A Two-Helix Minibinder Against the Transcriptional Activator SoxR

The target is SoxR, a redox-sensitive transcriptional activator from Actinomycetes; the sequence used here may be one domain of the protein. All structures and binding outcomes described below come from computer prediction, not from experiment.

Target sequence: MRIGEVASAAGVSTRALRYYEQQQLIASSRSTGGQRLYTPDTVERVRWIQLLYAAGLSSRTIVEFLPCVHTGIAGPEMIARLRAERDRLDDHMRDLAATRARLDSVLAAAEFGATRPADEAAGG

The site has three parts. The first runs from Val12 to Gln23 and offers two arginines, Arg15 and Arg18, beside the aromatic rings of Tyr19 and Tyr20. The second, from Gln50 to Ser59, supplies Tyr53, the small residues Ala54 and Gly56, and two serines. The third is one face of a long helix, from Arg88 to Val106, where acidic Asp95 lies among His92, Leu96, Thr99, Arg102 and Leu103. A binder therefore meets positive charge, exposed aromatic rings and a mixed helical surface.

The binder is a 92-residue minibinder with two long helices joined by an acidic loop. In the model, the end of helix 1, the loop and the start of helix 2 cover the target's arginines and tyrosines, while the far ends of both helices lie along the target's long helix. This is the first parent sequence.

Starting binder: MSLKNMSKKEKKKLRRRLERQMEKKIRRLRRIFKLIQRLIDMFLNFLNSDDDDDEEDFRYLQDLEEQIEEAREEFYRVAEEYRELREEAEEL

Backbone model:
């Protein structure tokens, strides 16, 4: 597939595909005319890369989850690694939500105790 | 190590100081989290634009990735400092 065909099928720009290649996330070969050619399984690989970037993962981390640009997506072991990483993110998000709820309660108590007029009405 | 030698007044002053420090850490965590979200949006928007590429564009994208990674590291460092303050406050 040519770069424009991959971009259209995956819903990305050609800039994205060139950047992914520079970051060693995908690979191309060359036609006799010097044009980039991609295997059809590159489309699914590109869709995965987009999801991982949107999750805030760096190219360096994504390369670790997608161990070879020429072998496509890894089998059950790599899926387990991705699930573990998602589960860690979910745990962090729950911890932050619980922490925020506790702090809202602390701030509410502090603001109730701090509504005494003399100290706050004076201003800085 | 024990806090048994601290007076009630001394414990109250320490608790208020820790609470102010914890509040400061939370405000910083909130700012870093918003920065991370803005940086991800900037990265994805630029990546998906239809402009012609040059080396400056790819360096800009790499710089945004570095900024995101640095901001995430800072977030986790401040989150650990907050956890330490919370543990200290819980011992009072």
């Amino acid at each position: 597939m040519r770069i424009g065909e991959v971009a259209s099928a995956a819903g990305v720009s050609t800039r994205a595909l060139r950047y992914y290649e520079q970051q060693q996330l995908i690979a191309s070969s060359r036609s006799t005319g010097g044009q980039r050619l991609y295997t059809p399984d590159t489309v699914e690989r590109v869709r995965w890369i987009q999801l991982l970037y949107a999750a805030g993962l760096s190219s360096r981390t994504i390369v670790e989850f997608l161990p070879c640009v020429h072998t496509g997506i890894a089998g059950p072991e790599m899926i387990a690694r991705l699930r573990a990483e998602r589960d860690r993110l979910d745990d962090h998000m729950r911890d932050l939500a619980a922490t925020r709820a506790r702090l809202d309660s602390v701030l509410a108590a502090a603001e109730f105790g701090a509504t005494r007029p003399a100290d706050e009405a004076a201003g800085g | 190590m024990s806090l048994k030698n601290m007076s009630k007044k001394e414990k109250k002053k320490l608790r208020r100081r820790l609470e102010r420090q914890m509040e400061k850490k939370i405000r910083r965590l909130r700012r870093i989290f918003k920065l991370i979200q803005r940086l991800i949006d900037m990265f994805l928007n630029f990546l998906n634009s239809d402009d012609d590429d040059d080396e400056e564009d790819f360096r800009y994208l790499q710089d945004l990735e570095e900024q995101i990674e640095e901001a995430r590291e800072e977030f986790y460092r401040v989150a650990e400092e907050y956890r330490e303050l919370r543990e200290e406050a819980e011992e009072l």

The first design combines L44W + F46D + E69L, and its predicted binding is weaker than the parent's. Leu44, on helix 1, rests against the target's Ala54; Trp44 shifts to Gln50 and Tyr53. Phe46 lies against the target's Arg15, and Asp46 forms a salt bridge with it instead, keeping the backbone hydrogen bond. Glu69, on helix 2, has only slight contact, and Leu69 has none. The binder's Asp53 meanwhile loses its own salt bridge to Arg15, so the new charge probably replaces an attraction rather than adding one. The parent is kept.

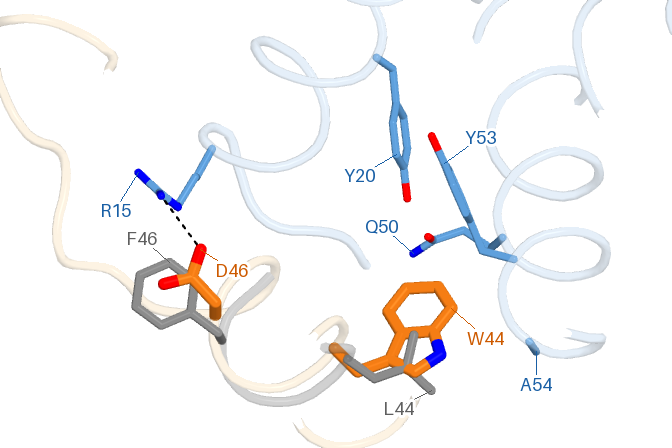
L44W and F46D beside the target's Arg15, Tyr20, Gln50, Tyr53 and Ala54, with the old side chain in gray, the new one in orange and the target's residues in blue. Only one of the repeated predictions is pictured each time, with dashes for its possible hydrogen bonds; the text goes by what most predictions agree on, which may be fewer bonds.

The next design carries E23P + F58Y + I68V + R86Y and is a poorer predicted binder. Tyr58, at the start of helix 2, keeps all of Phe58's contacts with the target's Arg18, Tyr19 and Gln22. Val68 touches Gly56 as lightly as Ile68 did, and Tyr86 trades a faint contact with Thr99 for packing against Arg102. Pro23 reaches Leu107, where Glu23 had no lasting contact. Proline generally disfavors the interior of a helix, which may be part of the cost, though the four changes cannot be separated. The parent stays.

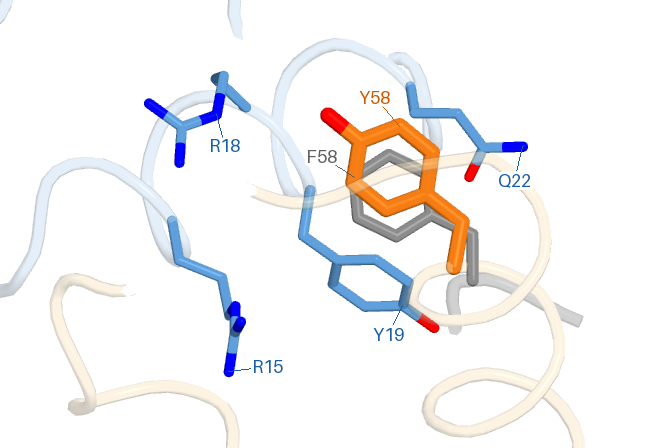
F58Y beside the target's Arg15, Arg18, Tyr19 and Gln22.

With I26V + D50S + Y82H, computed binding goes up, and this design becomes the parent sequence. On helix 1, Ile26 sits against the target's Leu103, while the smaller Val26 settles on Leu96 and Thr99. On helix 2, Tyr82 packs against Thr99; His82 keeps that contact, adds a hydrogen bond to it, and also meets Asp95 and Leu96. Ser50, in the loop, only grazes Ser13 and Arg15, but neighboring Asp51 gains hydrogen bonds to Thr14 and Arg18. The extra polar contacts plausibly outweigh the loss of Asp53's salt bridge to the target's Arg15. No single substitution can be credited.

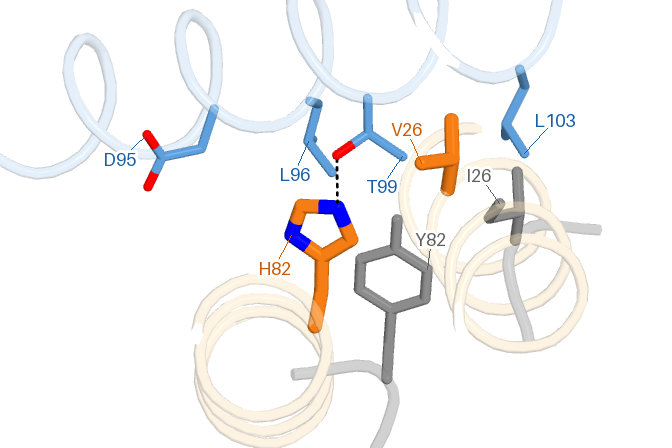
Y82H and I26V beside the target's Asp95, Leu96, Thr99 and Leu103.

E19H + R38E + E73A + A79G leaves predicted binding essentially unchanged. Glu19, on helix 1, lies against the target's Leu103; His19 turns to Arg102, with packing and a hydrogen bond. Positions 38 and 73 face away from the target before and after. Gly79 has less side chain than Ala79 and keeps only a light touch on His92. A small gain at one end of the site may offset a small loss at the other. The parent is retained.

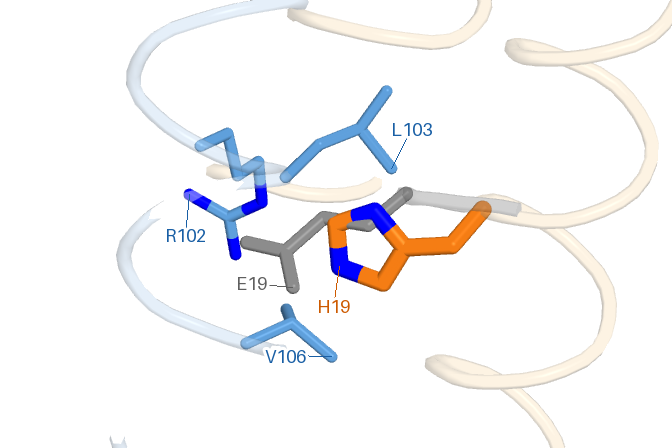
E19H beside the target's Arg102, Leu103 and Val106.

E23R + L47F + N48R + L61R is much less likely to bind, by the model. In the parent, Glu23 packs against the target's Leu103, Leu47 lies among Ala16, Tyr19 and Tyr20, Asn48 hydrogen-bonds to the backbone of Ser13, and Leu61 covers Tyr19. For the new side chains the model settles on no reliable arrangement, so their contacts cannot be read. Three added arginines near a surface that already presents Arg15 and Arg18 probably bring repulsion. The parent is unchanged.

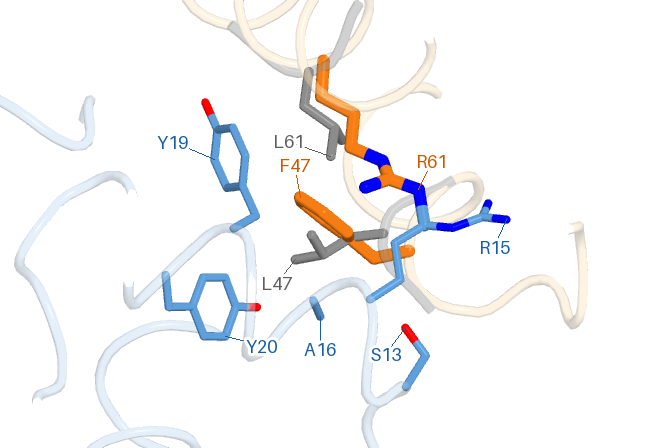
L47F and L61R beside the target's Ser13, Arg15, Ala16, Tyr19 and Tyr20.

E23F + F43L + L44Y + L61R also makes a far poorer predicted binder. Phe43, on helix 1, sits between the target's Tyr19 and Tyr53, and Leu44 rests on Ala54; Glu23 and Leu61 are as before. Again the predicted placement is too uncertain to give new contacts. Exchanging Leu61 for a charged arginine beside Tyr19 is a likely contributor, but it is not tested alone. The parent stays in place.

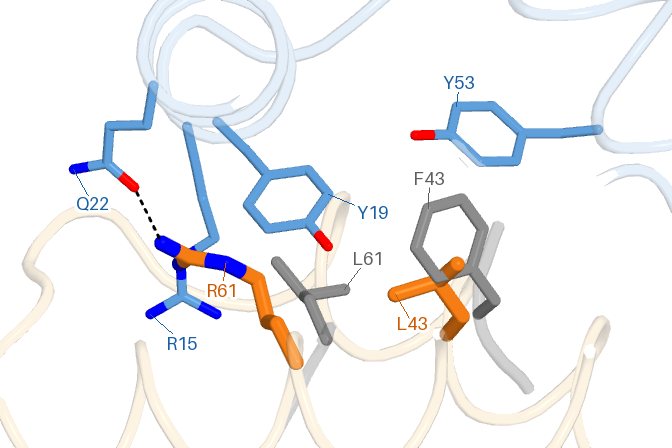
L61R and F43L beside the target's Arg15, Tyr19, Gln22 and Tyr53.

Q62R + R72K + R86L + E90N gives stronger predicted binding, and the design becomes the new parent sequence. All four positions are on helix 2. Arg62 keeps Gln62's packing on the target's Tyr19 and adds a hydrogen bond to Gln22. Lys72 retains the hydrogen bond to the backbone of Gly56 but gives up Arg72's salt bridge with the target's Glu85. Leu86 replaces a salt bridge to Asp95 with packing on Asp95 and Ala98, while the binder's Arg83 takes up the charge pairing with Asp95. Asn90 hydrogen-bonds to Arg102, which Glu90 only brushed. The gain plausibly reflects added polar contacts with the charge pairing at Asp95 preserved, but the four contributions are not separated.

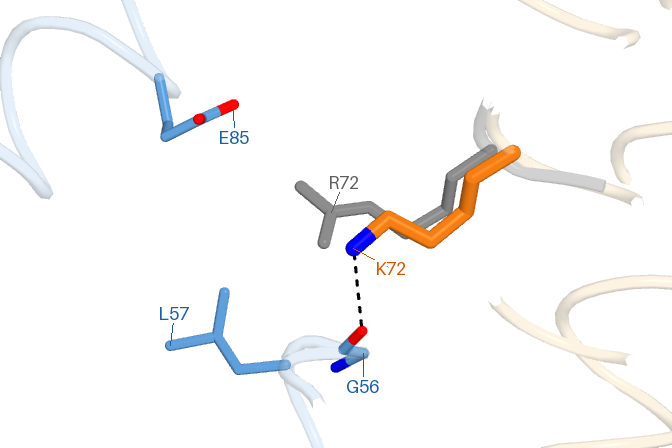
R72K beside the target's Gly56, Leu57 and Glu85.

With F43K + K72F + R83F, computed binding goes down sharply. Lys43 keeps contact with the target's Tyr53 but leaves Tyr19. Phe72 packs on Gly56 in place of Lys72's hydrogen bond to its backbone. Phe83 still lies against Asp95, but the salt bridge made by Arg83 is gone. Losing a positive partner for that acid is a probable part of the cost. The parent is kept.

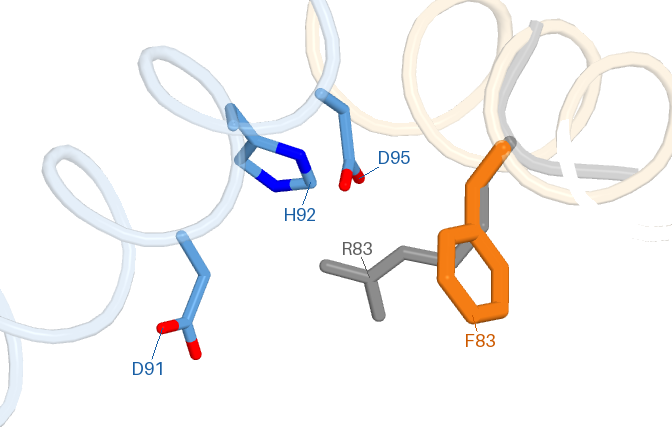
R83F beside the target's Asp91, His92 and Asp95.

L35R + F46V + L47A + K72R is less likely to bind, by the model. Position 35 has no contact with the target either way. Val46 keeps the backbone hydrogen bond to the target's Arg15 but loses Phe46's packing on it. Ala47 likewise keeps its backbone bond to Ser13 while leaving Ala16, Tyr19 and Tyr20 uncovered by its side chain. Arg72 regains the salt bridge to Glu85. The smaller side chain at 46 may account for some of the loss. The parent remains.

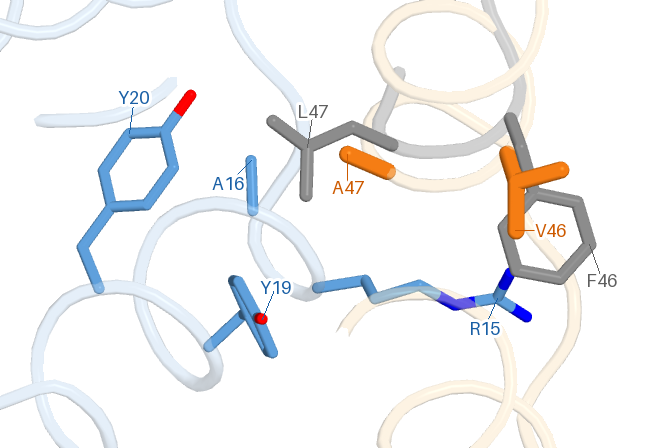
L47A and F46V beside the target's Arg15, Ala16, Tyr19 and Tyr20.

For S49F + D51Y + L86D, predicted binding is greatly reduced. Ser49, in the loop, hydrogen-bonds to the target's Arg15 through its side chain; Phe49 has only a backbone bond there. Asp51 holds Thr14 and Arg18 through several hydrogen bonds, whereas Tyr51 merely packs on Arg15. Asp86 exchanges Leu86's contacts with Asp95 and Ala98 for a salt bridge to Arg102. The loss of the loop's polar contacts likely matters, though position 86 changed as well. The parent is not replaced.

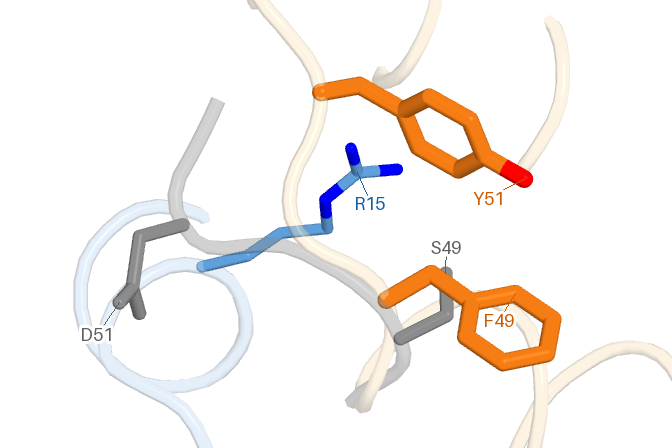
D51Y and S49F beside the target's Arg15, with the old binder laid onto the new pose.

D53E + D57Q + E69K yields weaker predicted binding. Glu53 keeps Asp53's salt bridge to the target's Arg18 and adds hydrogen bonds to Thr14 and the backbone of Arg15. Gln57, at the start of helix 2, has a hydrogen bond to Arg15 where Asp57 has a salt bridge. Lys69 leaves Ser58 and comes near Arg60, another positive charge. Less negative charge facing the target's arginines is a reasonable explanation. The parent is unchanged.

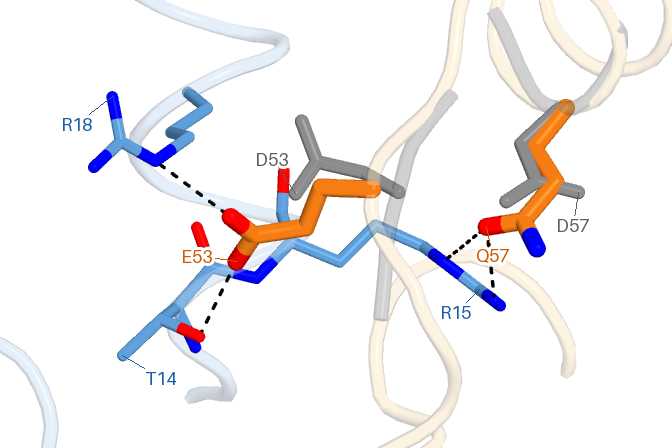
D53E and D57Q beside the target's Thr14, Arg15 and Arg18.

E55D + F58Q + L61Y is a much poorer predicted binder. Asp55 loses a glancing contact with the target's Gln22. Gln58 keeps Gln22 but no longer covers Arg18 and Tyr19, as Phe58 does. Tyr61 stays on Tyr19 and gains packing and a hydrogen bond at Arg15, yet this does not rescue the design. Swapping an aromatic ring for a polar chain beside Tyr19 probably hurts. The parent holds.

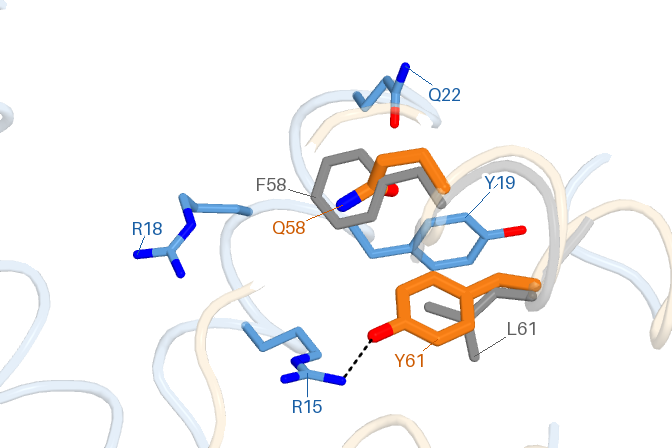
F58Q and L61Y beside the target's Arg15, Arg18, Tyr19 and Gln22.

L47A + D53A + E91K leaves computed binding about level with the parent's. Ala47 again loses the packing on the target's Ala16, Tyr19 and Tyr20 but keeps the backbone bond to Ser13. Ala53 gives up the salt bridge to Arg18, retaining some contact with Arg15. Position 91 does not engage the target. Here the shortened side chain at 47 is tolerated, perhaps because its backbone contact survives. The parent is retained.

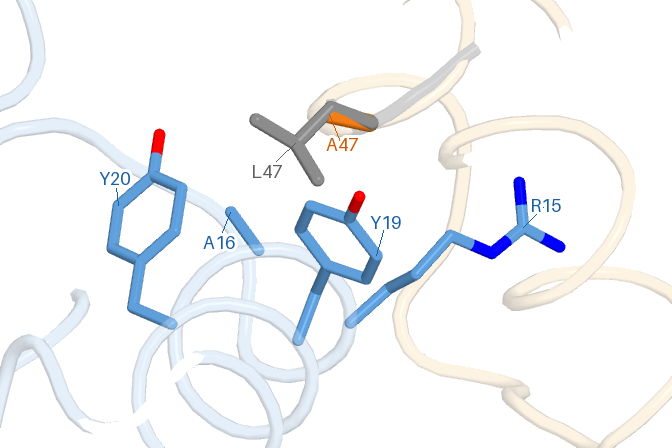
L47A beside the target's Arg15, Ala16, Tyr19 and Tyr20.

R15Y + N48H + F58L + E65H is far less likely to bind, by the model. The binder's Arg15, on helix 1, sits near the target's Arg102, a pairing of like charges that Tyr15 removes. His48 packs on Val12 instead of hydrogen-bonding to Ser13's backbone. Leu58 keeps Tyr19 and Gln22 but loses Arg18. Glu65 hydrogen-bonds to both Tyr19 and Ser59; His65 keeps only the bond to Ser59's backbone. Fewer polar contacts in the center of the site may explain part of the fall. The parent stays.

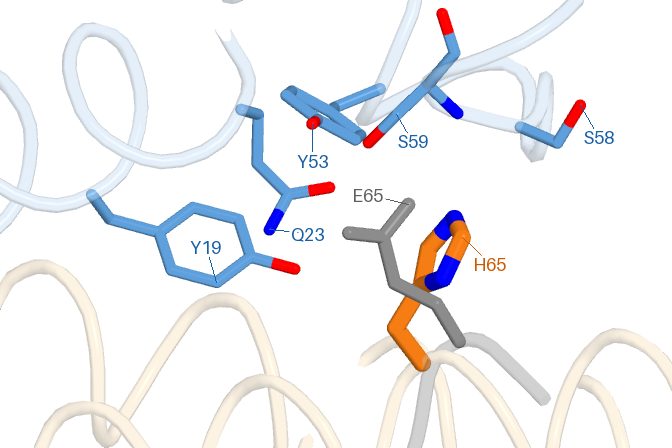
E65H beside the target's Tyr19, Gln23, Tyr53, Ser58 and Ser59.

F43W + L47Y + D51T brings a large drop in predicted binding. Phe43 lies on the target's Tyr19 and Tyr53, Leu47 on Ala16, Tyr19 and Tyr20, and Asp51 bonds to Thr14 and Arg18. The model gives no dependable position for the replacements, so the contacts do not explain the result. Two bulkier side chains in an already occupied area may crowd it. The parent is kept.

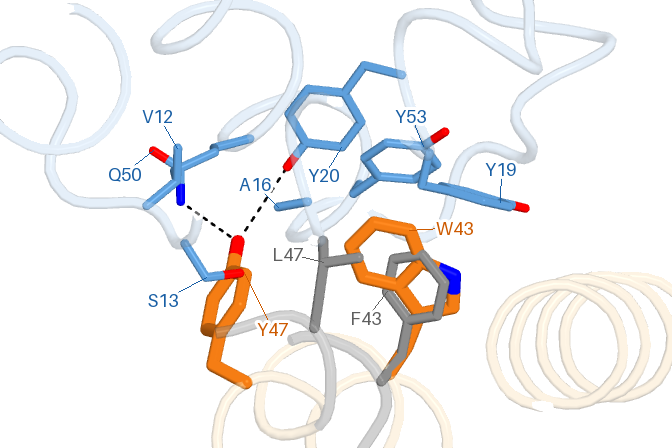
L47Y and F43W beside the target's Val12, Ser13, Ala16, Tyr19, Tyr20, Gln50 and Tyr53.

R15K + S49Q + E65V reduces predicted binding severely. Lys15 leaves the like charges near the target's Arg102 as they were. Gln49 is longer than Ser49 and only skims Ser13 and Arg15, without the hydrogen bond. Val65 packs on Ser58 but loses Glu65's hydrogen bonds to Tyr19 and Ser59, which a valine side chain cannot form. That loss is a likely contributor, not an isolated cause. The parent is not displaced.

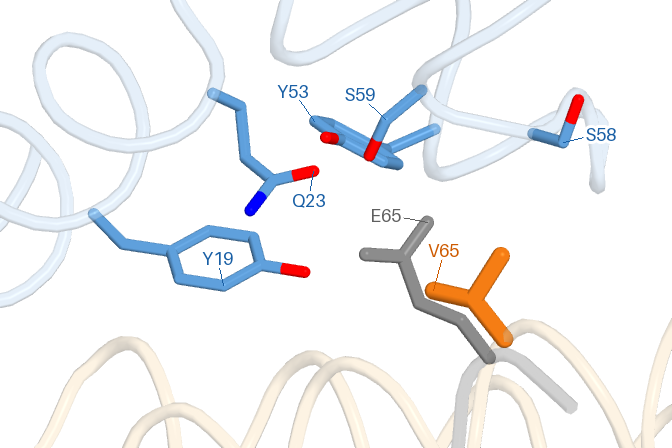
E65V beside the target's Tyr19, Gln23, Tyr53, Ser58 and Ser59.

The best design overall is therefore the parent that carries I26V + D50S + Y82H and Q62R + R72K + R86L + E90N. It is a far better predicted binder than the starting sequence.

Final binder: MSLKNMSKKEKKKLRRRLERQMEKKVRRLRRIFKLIQRLIDMFLNFLNSSDDDDEEDFRYLRDLEEQIEEAKEEFYRVAEEHRELLEEANEL

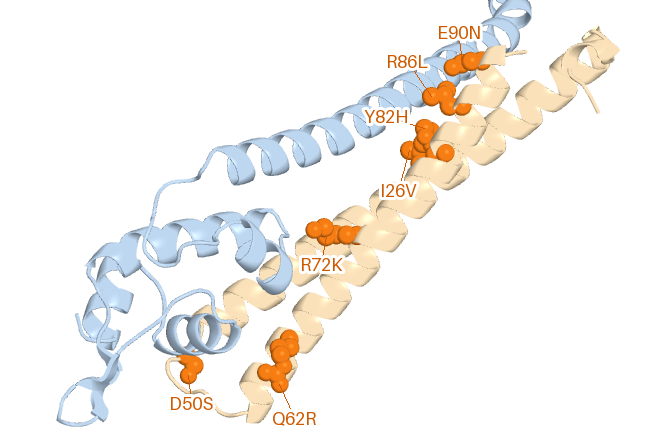
The whole final complex, with the target in pale blue, the binder in pale orange and the side chains that differ from the start as orange spheres.

The predictions favor a binder that answers each part of this site in kind. Around the target's Tyr19 and Tyr53, they favor Phe43, Phe58 and Leu61: every replacement tried there accompanies a loss, including tyrosine at 58, which keeps the contacts. Glu65 should stay acidic, since neither histidine nor valine keeps its bond to Tyr19. Near the target's Arg15 and Arg18, a short polar Ser49 and acidic Asp51 and Asp57 are favored, and added positive charge is best avoided. Asp53 looks less critical, because alanine is tolerated in one combination. Leu47 can likewise shrink to alanine in that setting, while larger aromatic residues there appear only in designs that fall badly. Along the target's long helix, the favored set is His82 by Thr99, Arg83 by Asp95, Leu86 by Ala98 and Asn90 by Arg102. Lys72 suits the backbone of Gly56. Most of these substitutions were tested in groups, so each preference is a guide for single-change tests, not a settled rule.